User: The target is a bacterial DUF3221 domain-containing protein, possibly just one domain of it, and the binder is a nanobody.

Target sequence: MKKIISLILLLLILTACSNDPQKESSVEANGIVESVDGYSIVVNSFKENSKKVTADKGEKIYFDIEDKYYNEEGKKIKLSEIKRNDKVLIELSDDYKIQETYPGKIDSMDVIKIIKLNS

Starting nanobody: QVQLQESGGGLVQAGGSLRLSCAASGSSISSYSVGWYRQAPGKEREFVATIGWLGRTFYADSVKGRFTISRDNAKNTVYLQMNSLKPEDTAVYYCAVDPGGFVSRRGDPAYWGQGTQVTVSS

Folding the sequences together gives this model.
């Protein structure tokens, strides 16, 4: 009886106080698909979404990612459904890193999802 | 063996400006990312800004729009222009070289300067 109650109380405490969900922060970026291979995309005009108006026109980023694509309804889609000139919304970890190359490269570990936008 | 020397710290009133310099010697930094970090008393060192050798930059959200990182490879030096300073910006500021070939908000700094004190009075 005491052990079961203590375990339930510990579970409730861990649930309430365990992780800081606000620490799983992400950032969103926009881009326009420049090219698609069978296993990767190149995105032009890659730029983080910002509440500030900036002169930043974005950059070209290569993603070697086959399987993190979604539509706006949240349904997983195949890379073959992504075409040149599609607009994408890219959700990234907030500590993502860009390899200093041209184009830049963002590793799949830093990408949460890539969303094909309908318009 | 790169050696880093920060300068430009000091006491400034809120709303004021300072320009920090990170002069490198011993090796060229033209092929490295360089970052600024800061540590206030009793707090962990936190990221401020970084610049890659191709010009990519990242800024902490708390300084974005107020601080500008730049580099001058001919002088082997990186700068942090700090405008609209707030008391919360009071810290020791460090520069560090990141040899990993990336730019990011965290970086992987390997070589640190000695730090320069910035104090912002209200």
């Amino acid at each position: 009886m005491k052990k079961i109650i203590s375990l339930i109380l510990l579970l409730l405490i861990l649930t309430a106080c365990s992780n800081d969900p606000q620490k799983e922060s992400s950032v969103e970026a926009n881009g326009i698909v420049e090219s698609v291979d069978g296993y990767s995309i190149v995105v032009n005009s890659f730029k983080e979404n910002s509440k500030k108006v900036t002169a930043d026109k974005g950059e070209k980023i290569y993603f070697d990612i086959e399987d993190k694509y979604y539509n706006e309804e949240g349904k997983k889609i195949k890379l073959s459904e992504i075409k040149r000139n599609d607009k994408v919304l890219i959700e990234l970890s907030d500590d993502y890193k860009i390899q200093e190359t041209y184009p830049g490269k963002i590793d799949s570990m830093d990408v949460i999802k890539i969303i094909k936008l309908n318009s | 063996q790169v050696q880093l020397q920060e300068s430009g710290g000091g006491l400034v009133q809120a709303g004021g400006s300072l320009r920090l310099s990170c002069a490198a010697s011993g090796s060229s930094i033209s092929s490295y990312s360089v970052g600024w970090y800061r540590q206030a008393p009793g707090k962990e060192r936190e990221f401020v800004a970084t610049i890659g050798w191709l010009g990519r930059t990242f800024y902490a959200d708390s300084v974005k729009g107020r601080f500008t990182i730049s580099r001058d490879n001919a002088k082997n030096t990186v700068y942090l222009q700090m405008n609209s300073l707030k008391p919360e910006d009071t810290a020791v500021y460090y520069c560090a070289v990141d040899p990993g070939g990336f730019v990011s908000r965290r970086g992987d700094p390997a070589y640190w300067g000695q730090g320069t004190q910035v104090t912002v009075s209200s």

Where does the nanobody sit?

Reply: Its CDR2 and CDR3 lie along the target loop from D94 to G104, with nearby strands contributing E48 and E59. Numbering is sequential along each chain, not an antibody scheme. All structures and binding outcomes here are computed, not measured.

User: The first trial is G101D+R106L, in CDR3. True or false: it binds less well than the starting design.

Reply: True, it is predicted to bind far less well. Binder G101 originally makes a backbone hydrogen bond with target E100, and binder R106 grazes target D95. The variant has no reliable pose, and neither mutation can be singled out. The starting design remains the running best.

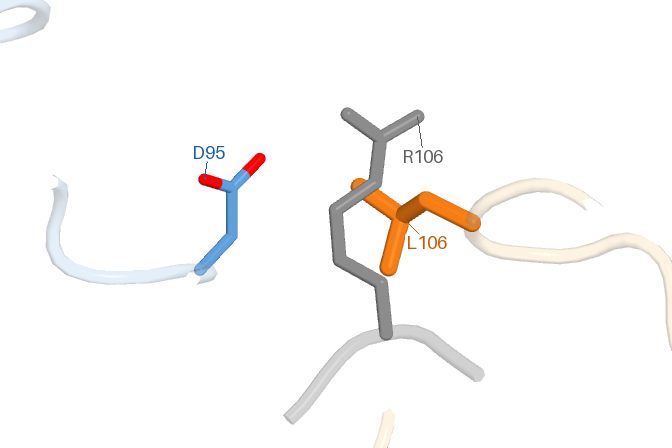
R106L near target D95, overlaid on the earlier pose, with the old side chain gray, the new one orange and target residues blue. Only one of the repeated predictions is pictured each time, with dashes for its possible hydrogen bonds; a bond that most other predictions lack is treated as absent in the text.

User: After R105W, also in CDR3, how well does it bind?

Reply: Probably far less well, with no dependable pose. Binder R105 forms a salt bridge with target E48 and hydrogen-bonds to the target's D94 backbone. Tryptophan is neutral and rigid, so losing the charge pair is a plausible cause.

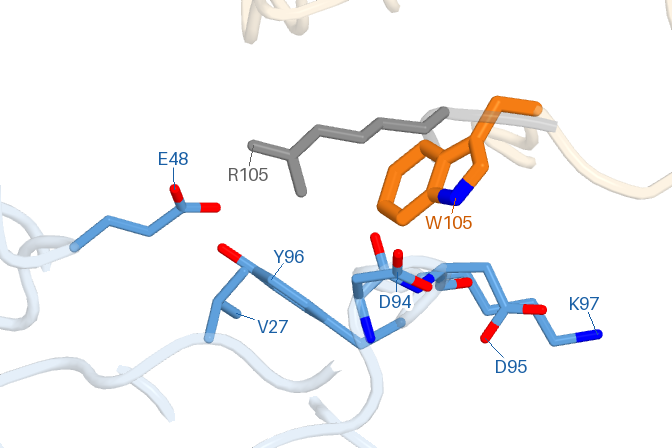
R105W on the earlier pose, near target E48 and D94.

User: Is the G52R variant, in CDR2, going to bind worse?

Reply: Yes, far worse in the prediction, which finds no convincing placement. Binder G52 only brushes target E100. Arginine could complement that acid, but there may be no room for it where glycine sits.

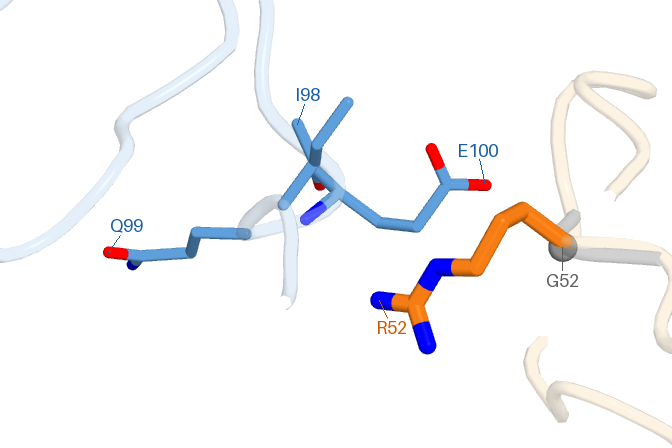
G52R on the earlier pose, beside target I98, Q99 and E100.

User: How would you describe the impact of S33R+W53N, in CDR1 and CDR2?

Reply: Strongly negative, most likely. Binder S33 lies at the edge of target E100, while binder W53 rests against that glutamate and hydrogen-bonds to it through its backbone. No trustworthy pose remains. Crowding by arginine or loss of the large ring could be responsible.

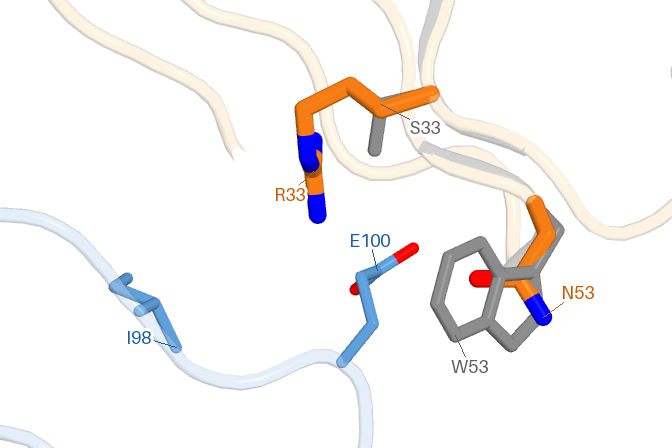
S33R+W53N on the earlier pose, with target I98 and E100.

User: Does L54I+F102Y, in CDR2 and CDR3, give the target a stronger partner than the running best?

Reply: No, a predicted equivalent. Binder I54 keeps leucine's backbone hydrogen bond to target E100 and its packing against E100 and T101. Binder Y102, like phenylalanine, lies on target K97, I98 and Q99. These conservative swaps preserve the contacts, and although binder R56 gains a hydrogen bond to the target's Q99 backbone, the running best stays unchanged.

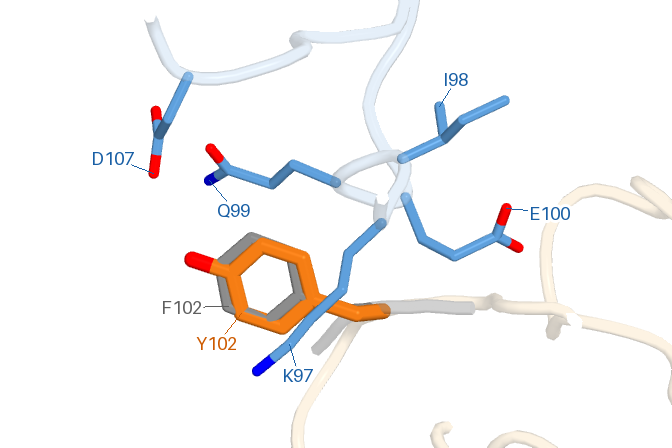
F102Y against target K97, I98 and Q99.

User: True or false: with L54H+F58Y, both in CDR2, it binds less well than the running best.

Reply: True, far less well by prediction, and without a credible pose. Binder L54 covers target E100 and T101, and binder F58 leans on target Y96 and I98. Both replacements add polarity at packing contacts, but this trial cannot separate their effects.

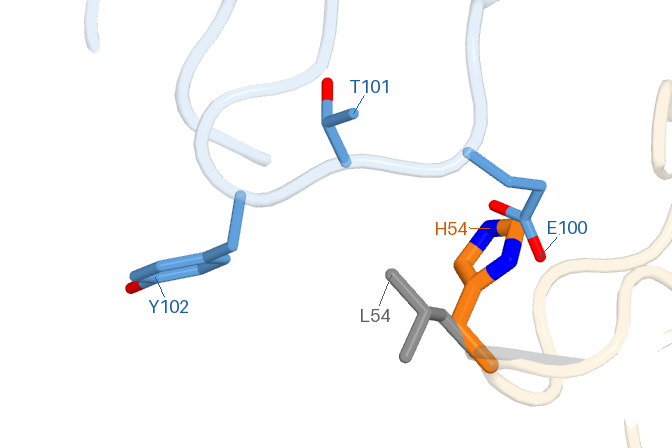
L54H on the earlier pose, beside target E100, T101 and Y102.

User: After L54R alone, how well does it bind?

Reply: Probably far less well, again with no reliable pose. Target E100 is acidic, but binder position 54 hydrogen-bonds to it through the backbone. The side chain's role is packing, which a flexible, charged arginine may do poorly.

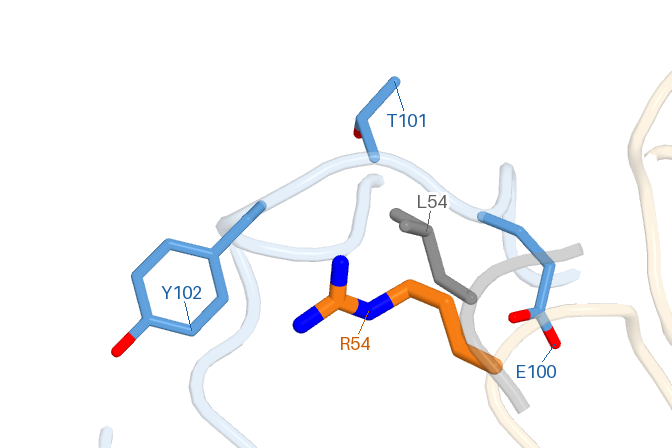
L54R with target E100, T101 and Y102.

User: Is F58Y alone going to bind worse?

Reply: Yes, it is predicted to be worse. Binder Y58 still packs against target Y96 and adds a hydrogen bond to it, but loses target I98. The longer, more polar side chain may fit awkwardly. The drop is smaller than with L54H+F58Y, suggesting that histidine contributes there.

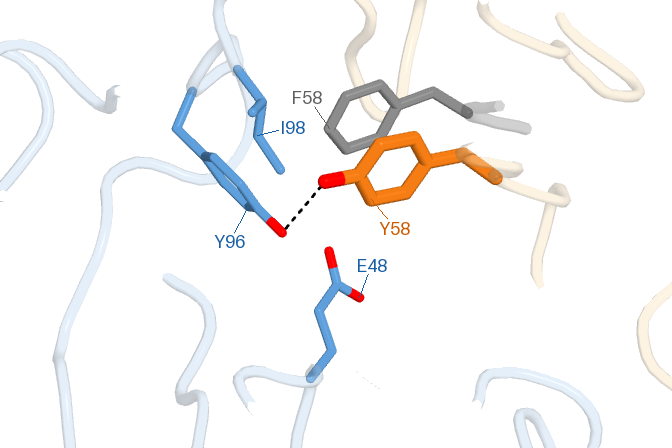
F58Y among target E48, Y96 and I98.

User: How would you describe the impact of L54Y+G55L, in CDR2?

Reply: Positive, most likely, and this becomes the running best. Binder Y54 retains leucine's contacts and extends to target Y102, while binder L55, like glycine, only skims target E100. Binder W53 also gains a hydrogen bond to the E100 backbone. Broader packing by tyrosine is a reasonable explanation, though neither mutation is tested alone.

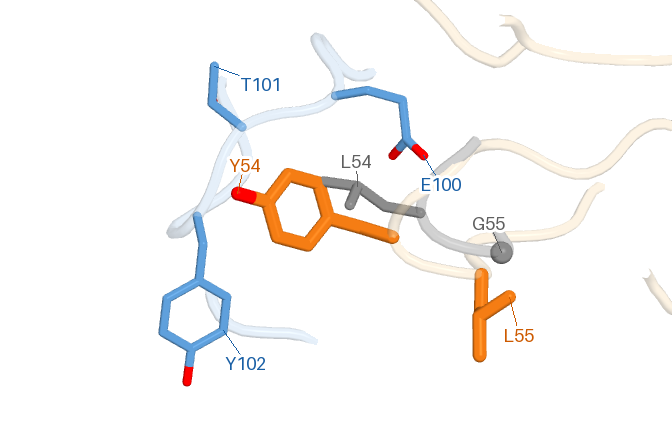
L54Y+G55L beside target E100, T101 and Y102.

User: Does adding R56F, in CDR2, give the target a stronger partner?

Reply: No, a weaker one is expected. Binder R56 forms salt bridges with target E59 and E100 and hydrogen-bonds to the target's T101 backbone. Phenylalanine packs against target G58, E59, I61 and I98, but that apparently cannot replace arginine's polar network.

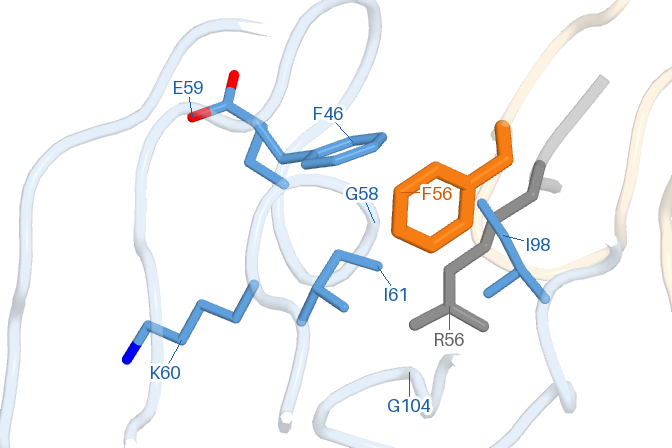
R56F among target G58, E59, I61 and I98.

User: True or false: with F102L+V103N, in CDR3, it binds less well than the running best.

Reply: True, the predicted loss is large and the pose uncertain. Binder F102 spans target K97 to Q99, while binder V103 pairs its backbone with target I98 and touches E100. Leucine offers less surface, and asparagine is polar and less suited to an extended backbone. Either could unsettle this pairing.

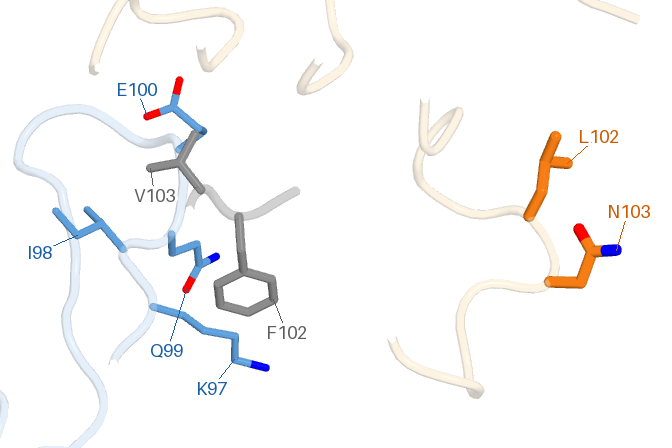
F102L+V103N on the earlier pose, along target K97 to E100.

User: After F58L, how well does it bind?

Reply: Probably better, making this the running best. Binder L58 gives up phenylalanine's packing on target Y96 and I98 and only grazes E48 and Y96, while binder S104 gains a hydrogen bond to the Y96 backbone. A smaller side chain may let CDR3 settle closer. Since leucine also loses I98, that loss alone is unlikely to explain F58Y.

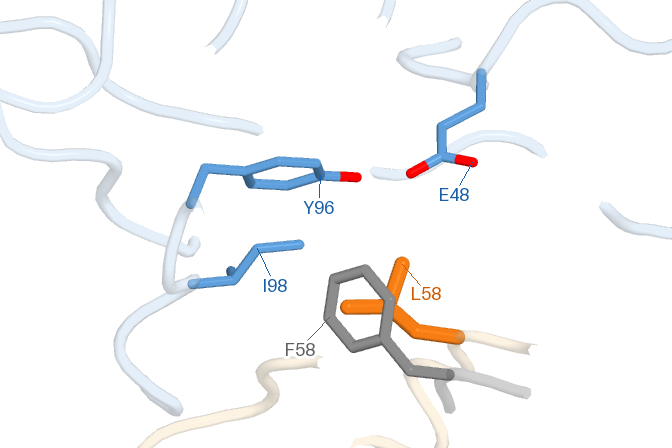
F58L near target E48, Y96 and I98.

User: Is the R105L variant going to bind worse?

Reply: Yes, far worse in the model, with no dependable pose. Leucine cannot form binder R105's salt bridge with target E48. Together with R105W, this suggests that the position needs charge more than hydrophobic bulk.

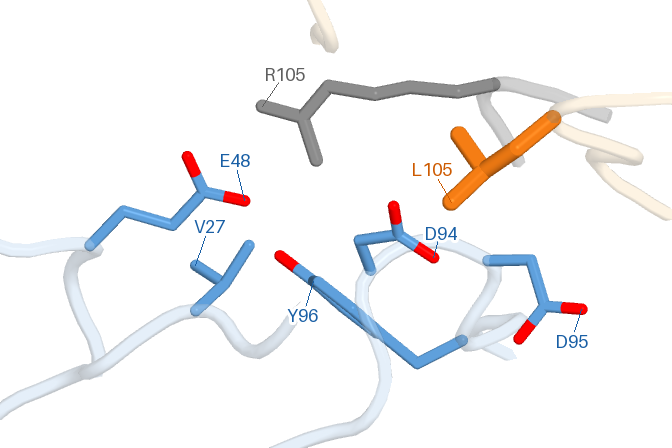
R105L on the earlier pose, near target E48 and D94.

User: How would you describe the impact of R56K?

Reply: Strongly negative, most likely, with no convincing pose. Lysine keeps the charge, but its single amino group may be unable to link target E59, E100 and the T101 backbone as arginine's broad guanidinium does. The contacts don't explain why it fares worse than phenylalanine.

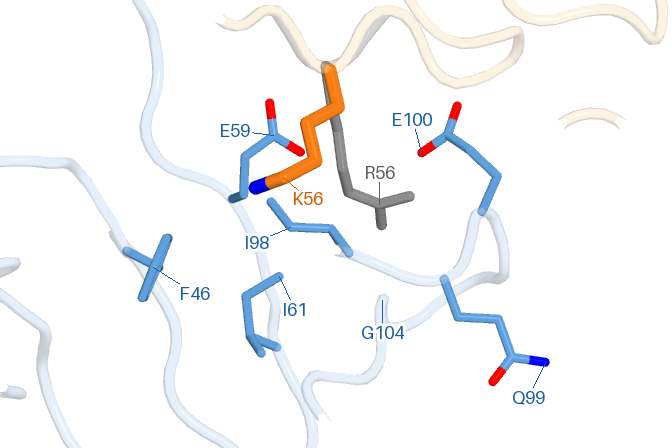
R56K on the earlier pose, among target E59, I98 and E100.

User: Does G101D alone give the target a stronger partner than the running best?

Reply: Yes, a stronger one is predicted, and it is carried forward. Binder D101 keeps glycine's backbone hydrogen bond with target E100. Binder R56 gains packing on target E100 and binder V103 on target I98, while binder F102 loses target I98 and Q99. Aspartate adds no contact itself, so it may act by reshaping CDR3. This casts suspicion on R106L in the first trial, although the surrounding sequence now differs.

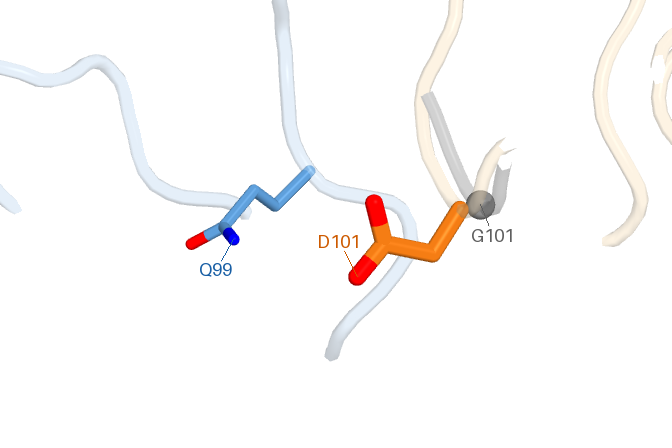
G101D beside target Q99.

User: Which design is best overall, and what does this target want?

Reply: The best carries L54Y+G55L+F58L+G101D. It is predicted to bind far better than the start, with a confidently modelled interface.

Final nanobody: QVQLQESGGGLVQAGGSLRLSCAASGSSISSYSVGWYRQAPGKEREFVATIGWYLRTLYADSVKGRFTISRDNAKNTVYLQMNSLKPEDTAVYYCAVDPGDFVSRRGDPAYWGQGTQVTVSS

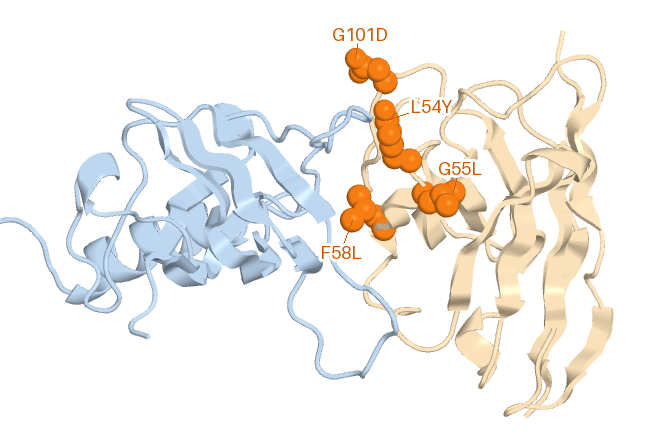
The final complex, with the target pale blue, the binder pale orange and side chains that differ from the start as orange spheres.

The predictions favor a binder that grips the target loop around E100 and meets the surrounding acids with positive charge. Binder R56 bridges target E59 and E100, and binder R105 pairs with target E48. In the final model, binder framework K64 also pairs with E48, and binder R106 with target D95.

Along the loop, they favor backbone hydrogen bonds from binder D101, V103 and S104, with hydrophobic or aromatic packing from binder W53, Y54, V103 and an aromatic residue at 102, although most of these are never varied alone. Binder position 58 does best with a compact leucine.

In the binder, they argue against lysine or phenylalanine at 56, hydrophobic replacements at 105, tyrosine at 58, and arginine at 52 or 54, where proximity to target E100 is not enough to make a positive charge useful.